A protein surface that mixes hydrocarbon side chains with charged ones poses a double problem: a binder must shield the oily parts from water without leaving a buried charge unpartnered. This site on a 4-vinyl reductase from Chloroflexota presented such a mixture, and the binder was a nanobody.

Target: MTSTPRDVAESGQLAYAFPNKMGRILLLAMEEVMGQNGLMAILNLANLRHLQGRYPPNNFDLDFLFDDVSRLFTALDEMYGPRGGRSLALRIGRACFRFGIKDFGPMLGVADLAFRVVPLEMKIRIGLEVSAEVFNRFSDHRVRLGEDEEYLLWVVDRCGVCWGRETAAPSCHATVGFLQEGLYWVSGGRNFEVEEVACIAAGDETCTVQIGRQPVD

Starting nanobody: QVQLQESGGGLVQPGGSLRLSCAASGFPLRDYTIYWVRQAPEKGLEWVSTITSGFGSTYYKDSVKGRFTVSRDNAKNTLYLQMNSLKPEDAAQYYCATVGIVDDGIRSYRGQGTQVTVSS

Folding the sequences together gives this model.
Amino acid sequence: MTSTPRDVAESGQLAYAFPNKMGRILLLAMEEVMGQNGLMAILNLANLRHLQGRYPPNNFDLDFLFDDVSRLFTALDEMYGPRGGRSLALRIGRACFRFGIKDFGPMLGVADLAFRVVPLEMKIRIGLEVSAEVFNRFSDHRVRLGEDEEYLLWVVDRCGVCWGRETAAPSCHATVGFLQEGLYWVSGGRNFEVEEVACIAAGDETCTVQIGRQPVD
Amino acid sequence: QVQLQESGGGLVQPGGSLRLSCAASGFPLRDYTIYWVRQAPEKGLEWVSTITSGFGSTYYKDSVKGRFTVSRDNAKNTLYLQMNSLKPEDAAQYYCATVGIVDDGIRSYRGQGTQVTVSS
Repeated sequence: MTSTPRDVAESGQLAYAFPNKMGRILLLAMEEVMGQNGLMAILNLANLRHLQGRYPPNNFDLDFLFDDVSRLFTALDEMYGPRGGRSLALRIGRACFRFGIKDFGPMLGVADLAFRVVPLEMKIRIGLEVSAEVFNRFSDHRVRLGEDEEYLLWVVDRCGVCWGRETAAPSCHATVGFLQEGLYWVSGGRNFEVEEVACIAAGDETCTVQIGRQPVD
Repeated sequence: QVQLQESGGGLVQPGGSLRLSCAASGFPLRDYTIYWVRQAPEKGLEWVSTITSGFGSTYYKDSVKGRFTVSRDNAKNTLYLQMNSLKPEDAAQYYCATVGIVDDGIRSYRGQGTQVTVSS
């Protein structure tokens, strides 16, 4: 990679970002999965040393750049190789959901019996809709839902996870992990097939994740 | 301020029809999956039907399939449940419900309900 994105001030383009709250969740998730020393090494490799011991504040200011996020995942692949980096990113994504649910309040249905009686397929659709709304409302990440005859689709039109990367294959493993954990949670313990089948970093127009309509267990 | 308001309930004879309305304010209905649930006296809450966000695929409990139709009028931000061939077992308080984000939290919303009574 020989080019750098143009400076926002010079190009007139805005630097896309997640809110600090989501950046904080990501670093907490990485610390849970890799330990403090593992996270410090990744922050050093990603050229994000200013975050060592100084996580983003717990607020909605759009200050955690897409570039920061994608550099963290690039650093995982550089340090641990593509298979090791993928394994860690999946686990980090699952942890992101768990920390995220703490910050965004109790999940639906815990206090409201109306949601509990909804059929499983409708529960997972509602869970996906709420998750997409969180990203769309509070970040520059852009998600829409789709479906075909076999799958529900999580379609990302502007992706902070793979921002600025060029990869040979789909690389948004943290997104896959996040969705795996979210589906497990909203379904009351069922696992679903989740696979990224298109990725902007791999040259596609979108990052697209297929989600099975029925649990696999 | 997010609100759902059900209306259109009433007394009807078996075999009759009613159309329930669910008017939404504070959010566009088309962006959310909305579901109808009902509760009869001495019974638990029961799912009736769902309309999905966006294009609006519809789903029904087996016992109401073919008799009930859910539809959405985006211009009026109102959901309808057309209930035909009503049976005594359909008598219940009917609610429309959804899940959304308010402030920094995820919440379930439903209105106060509308009563459907089916009697001779």

No structure or outcome here was measured; every effect on binding was judged from how a predicted interface scored. Residues are numbered sequentially along each chain, not by an antibody scheme. Each mutant was built from and compared with the template, the best design up to that point.

The first mutant combined T33Y and S108K. Thr33, in CDR1, had touched target Ile126 and hydrogen-bonded to Glu129, while Ser108, in CDR3, lay against target Asp112. The mutant scored far below the template. Tyr33 reached target Val130 but made no hydrogen bond to Glu129, Lys108 found no lasting partner, and the nanobody shifted. The lost hydrogen bonds may have mattered, though either substitution could have been responsible.

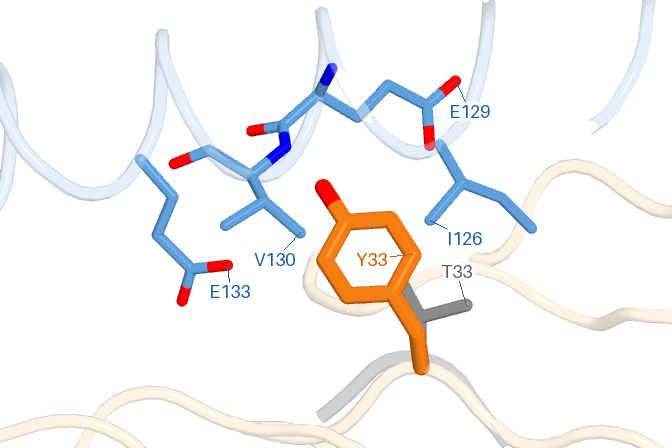
T33Y near target Ile126, Glu129 and Val130, with the old side chain gray, the new one orange and target residues blue. Here and below, any dashes link polar atoms that lie close in one sampled model; some don't hold up in repeat predictions, and the text doesn't count them.

T33W replaced the same threonine, alongside Y59E in CDR2, where Tyr59 had touched target Met122 and hydrogen-bonded to Arg125. This pair scored about level with the template. Trp33 lay along the target helix and kept a hydrogen bond to Glu129, which also gained backbone bonds with CDR2; Glu59 retained only Met122. A large ring could apparently fit at position 33, perhaps because Glu129 remained well partnered.

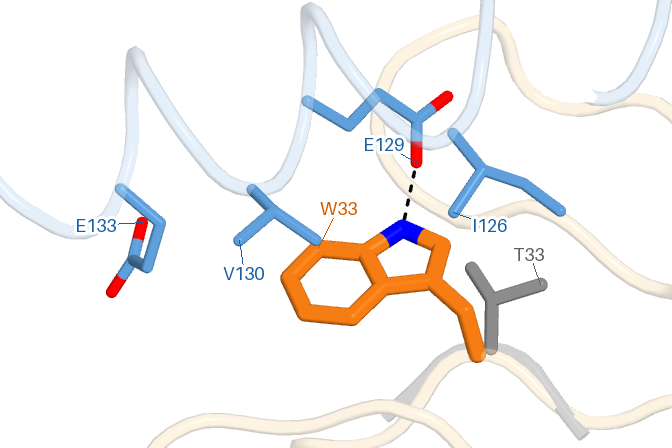
T33W beside target Ile126, Glu129, Val130 and Glu133.

T50V came with I106W. Thr50 of CDR2 had touched target Met122. Ile106 of CDR3 had rested against target Leu108 and Val130, its backbone hydrogen-bonded to that of Phe104. The result scored below the template. In a new binding orientation, Val50 met target Ile126, and Trp106 lay among target Ile101, Gly105, Pro106 and Val110. The indole may have been too large for the isoleucine's place.

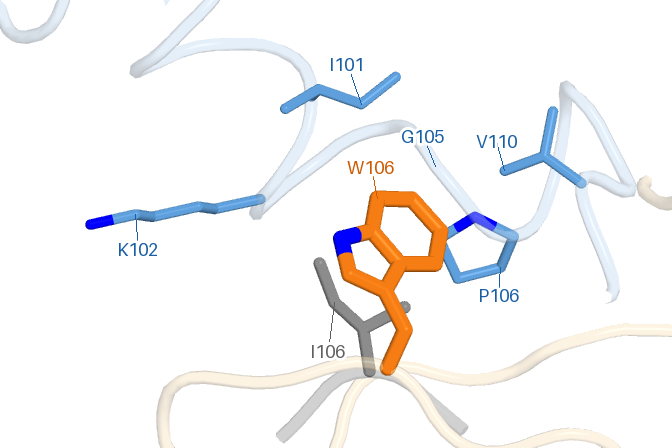
I106W among target Ile101, Gly105, Pro106 and Val110, with the old binder superimposed.

V99L and I101D altered two CDR3 residues. Val99 had contacted target Leu108, Phe115, Ile126 and Val130, and Ile101 the helical face from Val130 to Phe138. The mutant scored roughly even with the template. Yet the nanobody sat differently, with Leu99 against target Gly109, Val110 and Ala111 and Asp101 lacking a consistent partner. The contacts did not explain why this cost so little.

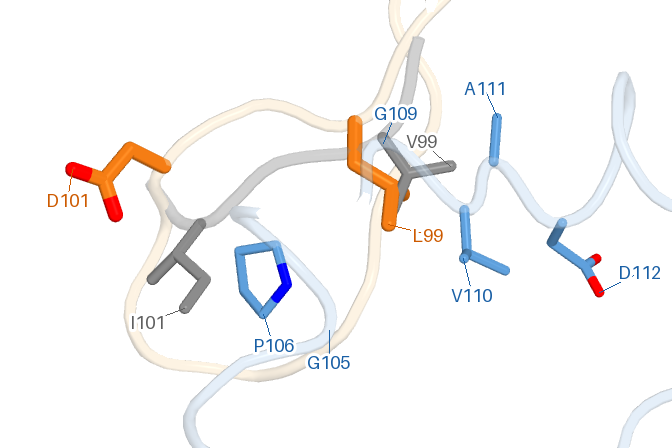
V99L and I101D near target Gly109, Val110 and Ala111, with the old binder superimposed.

Y35D was paired with I106V. Tyr35 of CDR1 had covered target Ala114, Phe115, Val118 and Ile126, while Ile106 held the Phe104 backbone. Together they scored below the template. The binder reoriented, Asp35 kept only Ala114, and Val106 lost steady contact. A small carboxylate was probably a poor cover for a hydrophobic patch, although the valine may also have contributed.

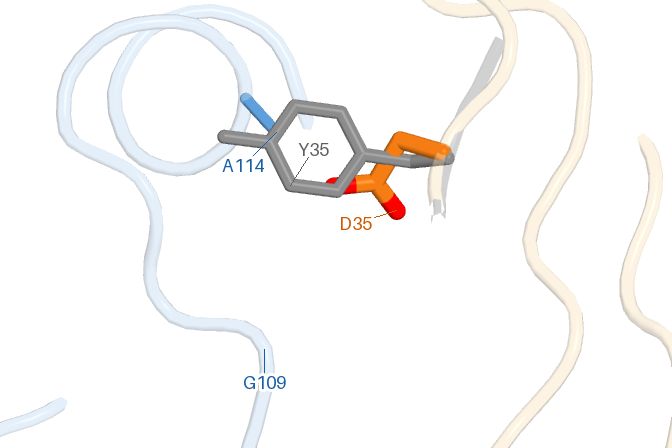
Y35D with target Gly109 and Ala114, the old binder superimposed.

Another mutant carried Y32F, I106T and S108T. Tyr32 of CDR1 had hydrogen-bonded to target Glu133, Ile106 to Phe104, and Ser108 had touched Asp112. It scored on a par with the template. Phe32 lost its contact and Thr108 only grazed the target, but Thr106 hydrogen-bonded to the backbones of target Phe104 and Met107. These polar bonds plausibly compensated for lost hydrophobic contact.

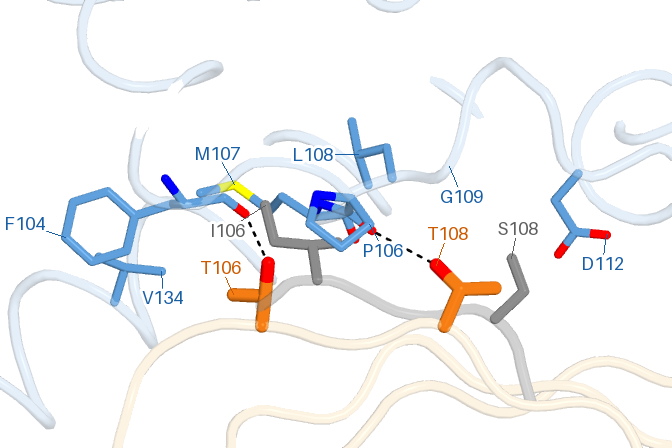
I106T and S108T near target Phe104, Met107, Leu108 and Asp112.

D103M and S108N changed CDR3 residues that had brushed target Phe138 and touched Asp112, respectively. The pair scored below the template. The orientation changed, and Met103 had no regular partner, though Asn108 still touched Asp112. These local contacts offered no clear cause.

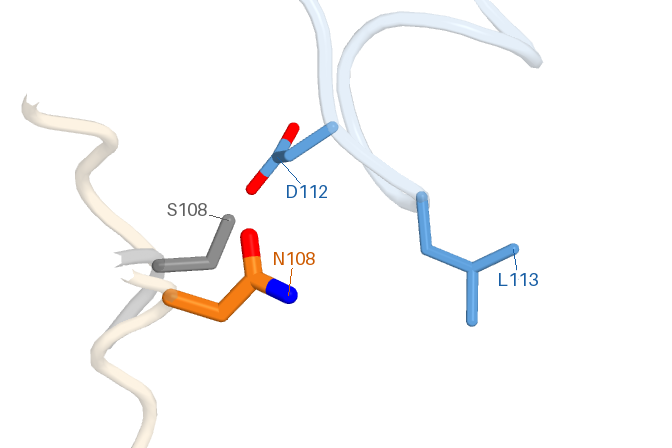
S108N beside target Asp112 and Leu113, with the old binder superimposed.

I101L and S108Y replaced the isoleucine lying against target Val130 through Phe138 and the serine beside Asp112. This mutant scored above the template and took its place. Leu101 gave up Val130 but preserved the other contacts, including a backbone hydrogen bond to Arg137. Tyr108 spread across target Leu108, Ala111, Asp112 and Phe115. The ring's broader coverage was the likelier benefit, but neither substitution was tested alone.

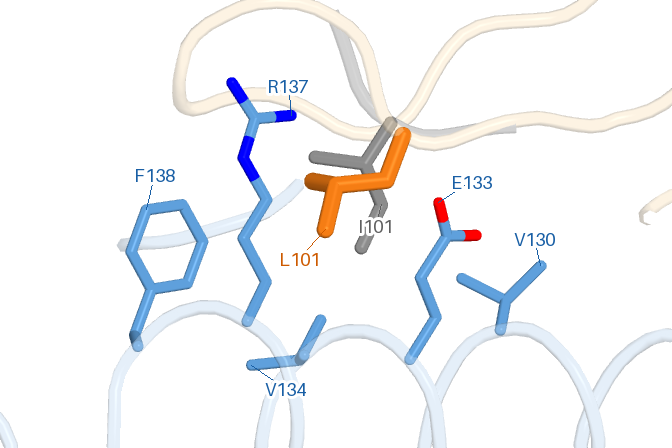
I101L beside target Glu133, Val134, Arg137 and Phe138.

S53P and Y108F each removed a hydroxyl, one from the CDR2 serine hydrogen-bonded to target Glu129, the other from the ring over Asp112 and Phe115. The score was essentially unchanged. Pro53 still touched Glu129, and Phe108 kept all the tyrosine's neighbors, suggesting that the ring mattered more than its hydroxyl. The template retained Ser53 and Tyr108.

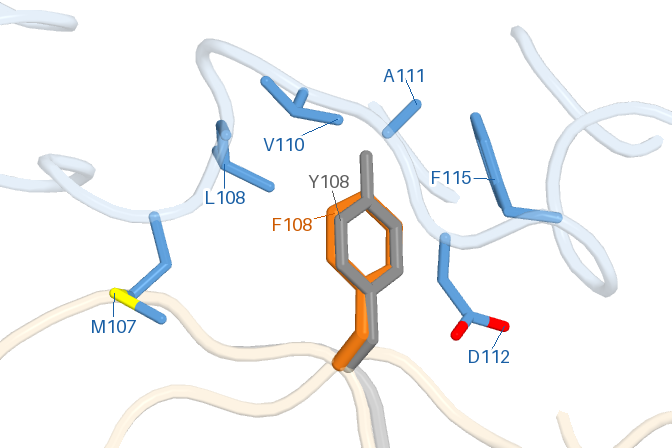
Y108F against target Leu108, Ala111, Asp112 and Phe115.

V102E, D104E and I106M all fell in CDR3. Val102 had skimmed target Arg137, Asp104 had touched Phe60, and Ile106 had nestled among Phe104, Leu108, Val130 and Val134. The score fell far below the template's. In the rearranged complex, neither glutamate held a contact and Met106 merely grazed target Val110. Losing the isoleucine's anchorage was a plausible cause, as was the added negative charge.

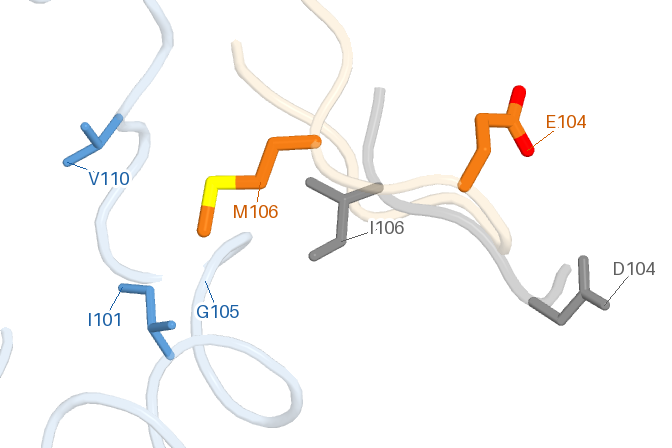
I106M and D104E with target Ile101, Gly105 and Val110, the old binder superimposed.

T52Y enlarged a CDR2 residue at the fringe of target Arg125, while Y108L replaced the ring covering target Leu108, Ala111, Asp112 and Phe115. The combination scored far below the template. Tyr52 met Met122 and Arg125, but binder Tyr59 lost its hydrogen bond to that arginine. The new leucine reached target Ala114 while releasing target Leu108 and Ala111. Crowding in CDR2 or loss of the flat ring could have explained the drop.

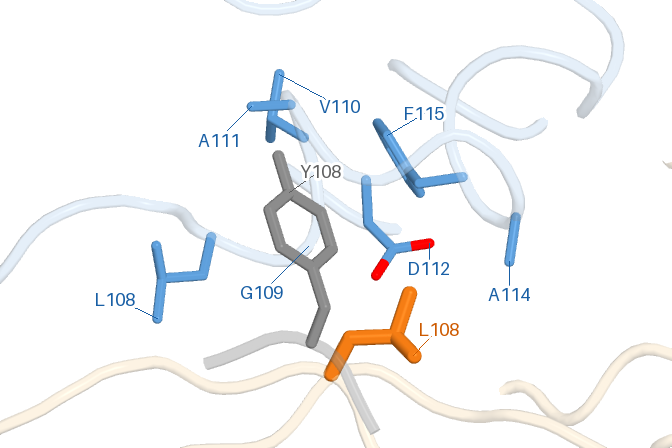
Y108L near target Leu108, Asp112, Ala114 and Phe115.

A97V enlarged a CDR3 residue that had brushed target Ala114, and I106V shortened the side chain among Phe104, Leu108, Val130 and Val134. This mutant scored below the template. The binder lay differently, with Val97 out of steady contact and Val106 just reaching target Pro106. Both mutants containing Val106 had now lost that position's contacts, hinting that even one methylene group mattered.

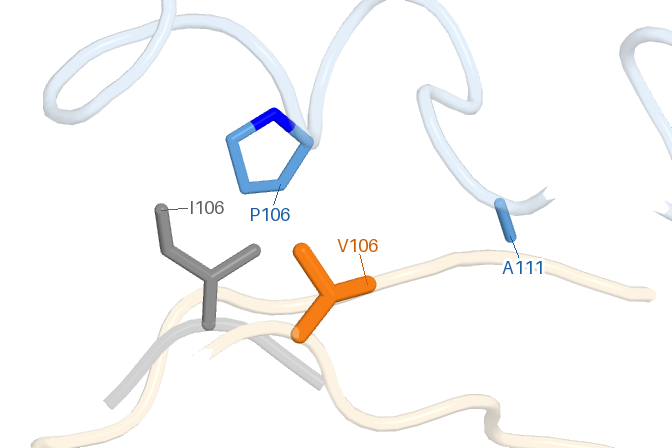
I106V with target Pro106 and Ala111, the old binder superimposed.

P28T accompanied G105Q. Pro28 of CDR1 had made no regular contact, and Gly105 of CDR3 had only skimmed target Phe104. Scoring above the template, the mutant became the new one. Thr28 also lacked a partner, whereas Gln105 touched target Pro106 and hydrogen-bonded to the backbone of target Asp103. The glutamine seemed the likelier contributor, although removing the proline could have acted indirectly.

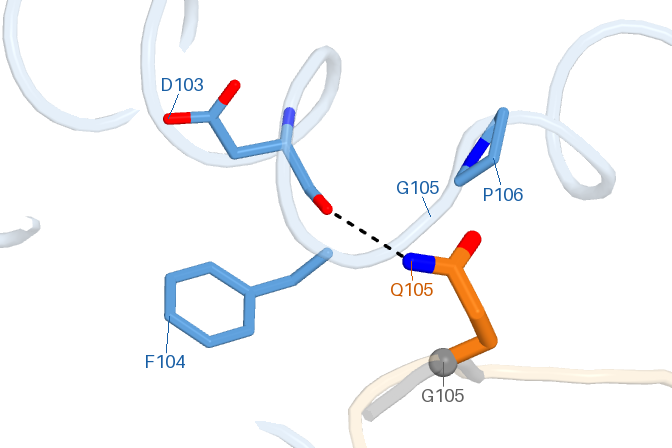
G105Q beside target Asp103, Phe104 and Pro106.

Y35R and Y108S replaced two rings that had both touched target Phe115, one also covering Val118 and Ile126, the other Leu108 and Ala111. They scored far below the template. In an altered orientation, Arg35 formed a salt bridge with target Asp112 and still touched Ala114 and Phe115, while Ser108 reached only Asp112. The ion pair apparently could not repay the lost aromatic coverage.

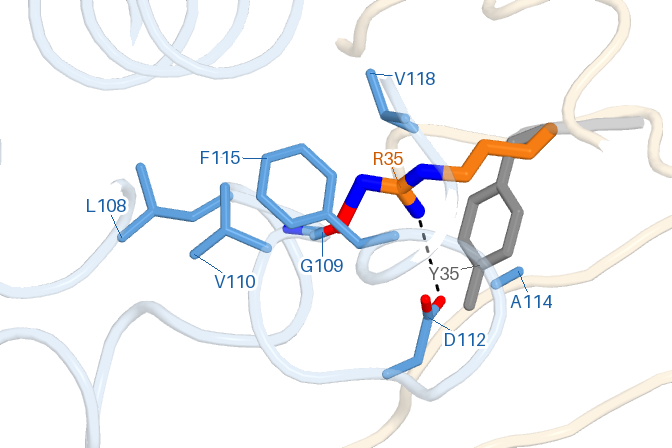
Y35R near target Asp112, Ala114 and Phe115, with the old binder superimposed.

Y35R was also combined with T33A, replacing the tyrosine on the target's hydrophobic patch and the threonine bonded to Glu129. The score lay far below the template's. The nanobody could not be placed reliably, so no new contacts could be assigned. Putting a charge on an oily surface while removing a hydrogen-bonding hydroxyl was a possible cause.

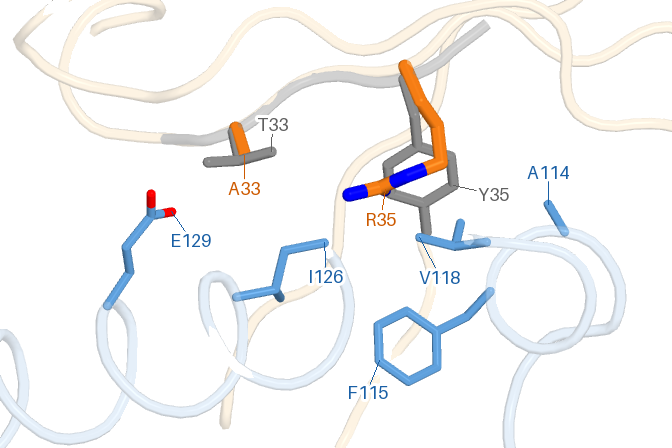
Y35R and T33A laid onto the template's pose, near target Ala114, Phe115, Ile126 and Glu129.

Y59W was joined by V102F and D103G. Tyr59 had touched target Met122 and hydrogen-bonded to Arg125; Val102 had grazed target Arg137, to which binder Asp103 made a backbone hydrogen bond. The mutant scored above the template and replaced it. Trp59 rested against Met122 and Arg125, while Phe102 and Gly103 kept their predecessors' contacts. In CDR2, Gly54 gained a backbone bond to target Glu129 and Phe55 met Arg125 and Leu128, although some contacts with Ile126 and Thr33's backbone bond were lost. Closer seating of CDR2 may have helped, but no single substitution could be credited.

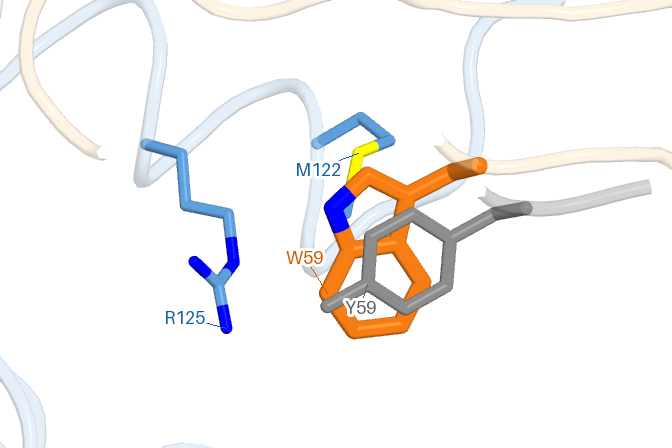
Y59W beside target Met122 and Arg125.

This design was the best overall. It carried P28T, Y59W, I101L, V102F, D103G, G105Q and S108Y, and its confidently predicted interface scored far above that of the starting nanobody.

Final nanobody: QVQLQESGGGLVQPGGSLRLSCAASGFTLRDYTIYWVRQAPEKGLEWVSTITSGFGSTWYKDSVKGRFTVSRDNAKNTLYLQMNSLKPEDAAQYYCATVGLFGDQIRYYRGQGTQVTVSS

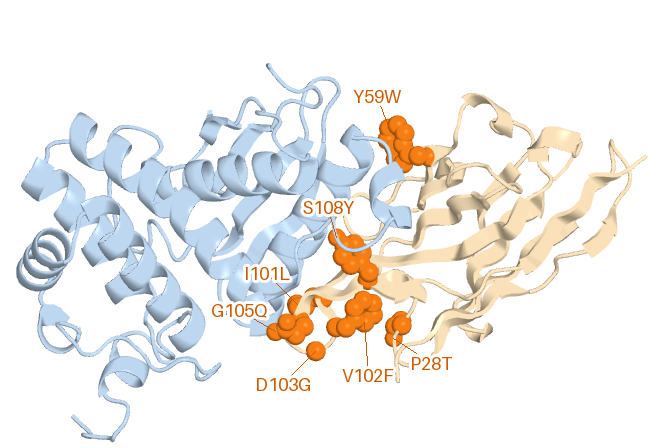
The final complex, with the target pale blue, the binder pale orange and side chains that differ from the start as orange spheres.

The predictions favored a binder with aromatic rings at positions 35 and 108, covering the surface around target Phe115, while framework residues Val37, Leu45 and Trp47 met the adjoining stretch from Leu113 to Pro119. In CDR3 they favored isoleucine at 106, bonded to the target Phe104 backbone; threonine, which also bonded there, was tolerated. The best design used leucine at 101 against the helix bearing Arg137, glutamine at 105 to reach the target backbone, and tryptophan at 59 over Met122 and Arg125, with binder residues 33 and 53 to 55 supplying hydrogen bonds to Glu129.

The predictions disfavored mutants with a charge at 35, with the ring removed from 108, or with valine, methionine or tryptophan at 106. Because the substitutions always came in groups, each of these preferences remained an inference.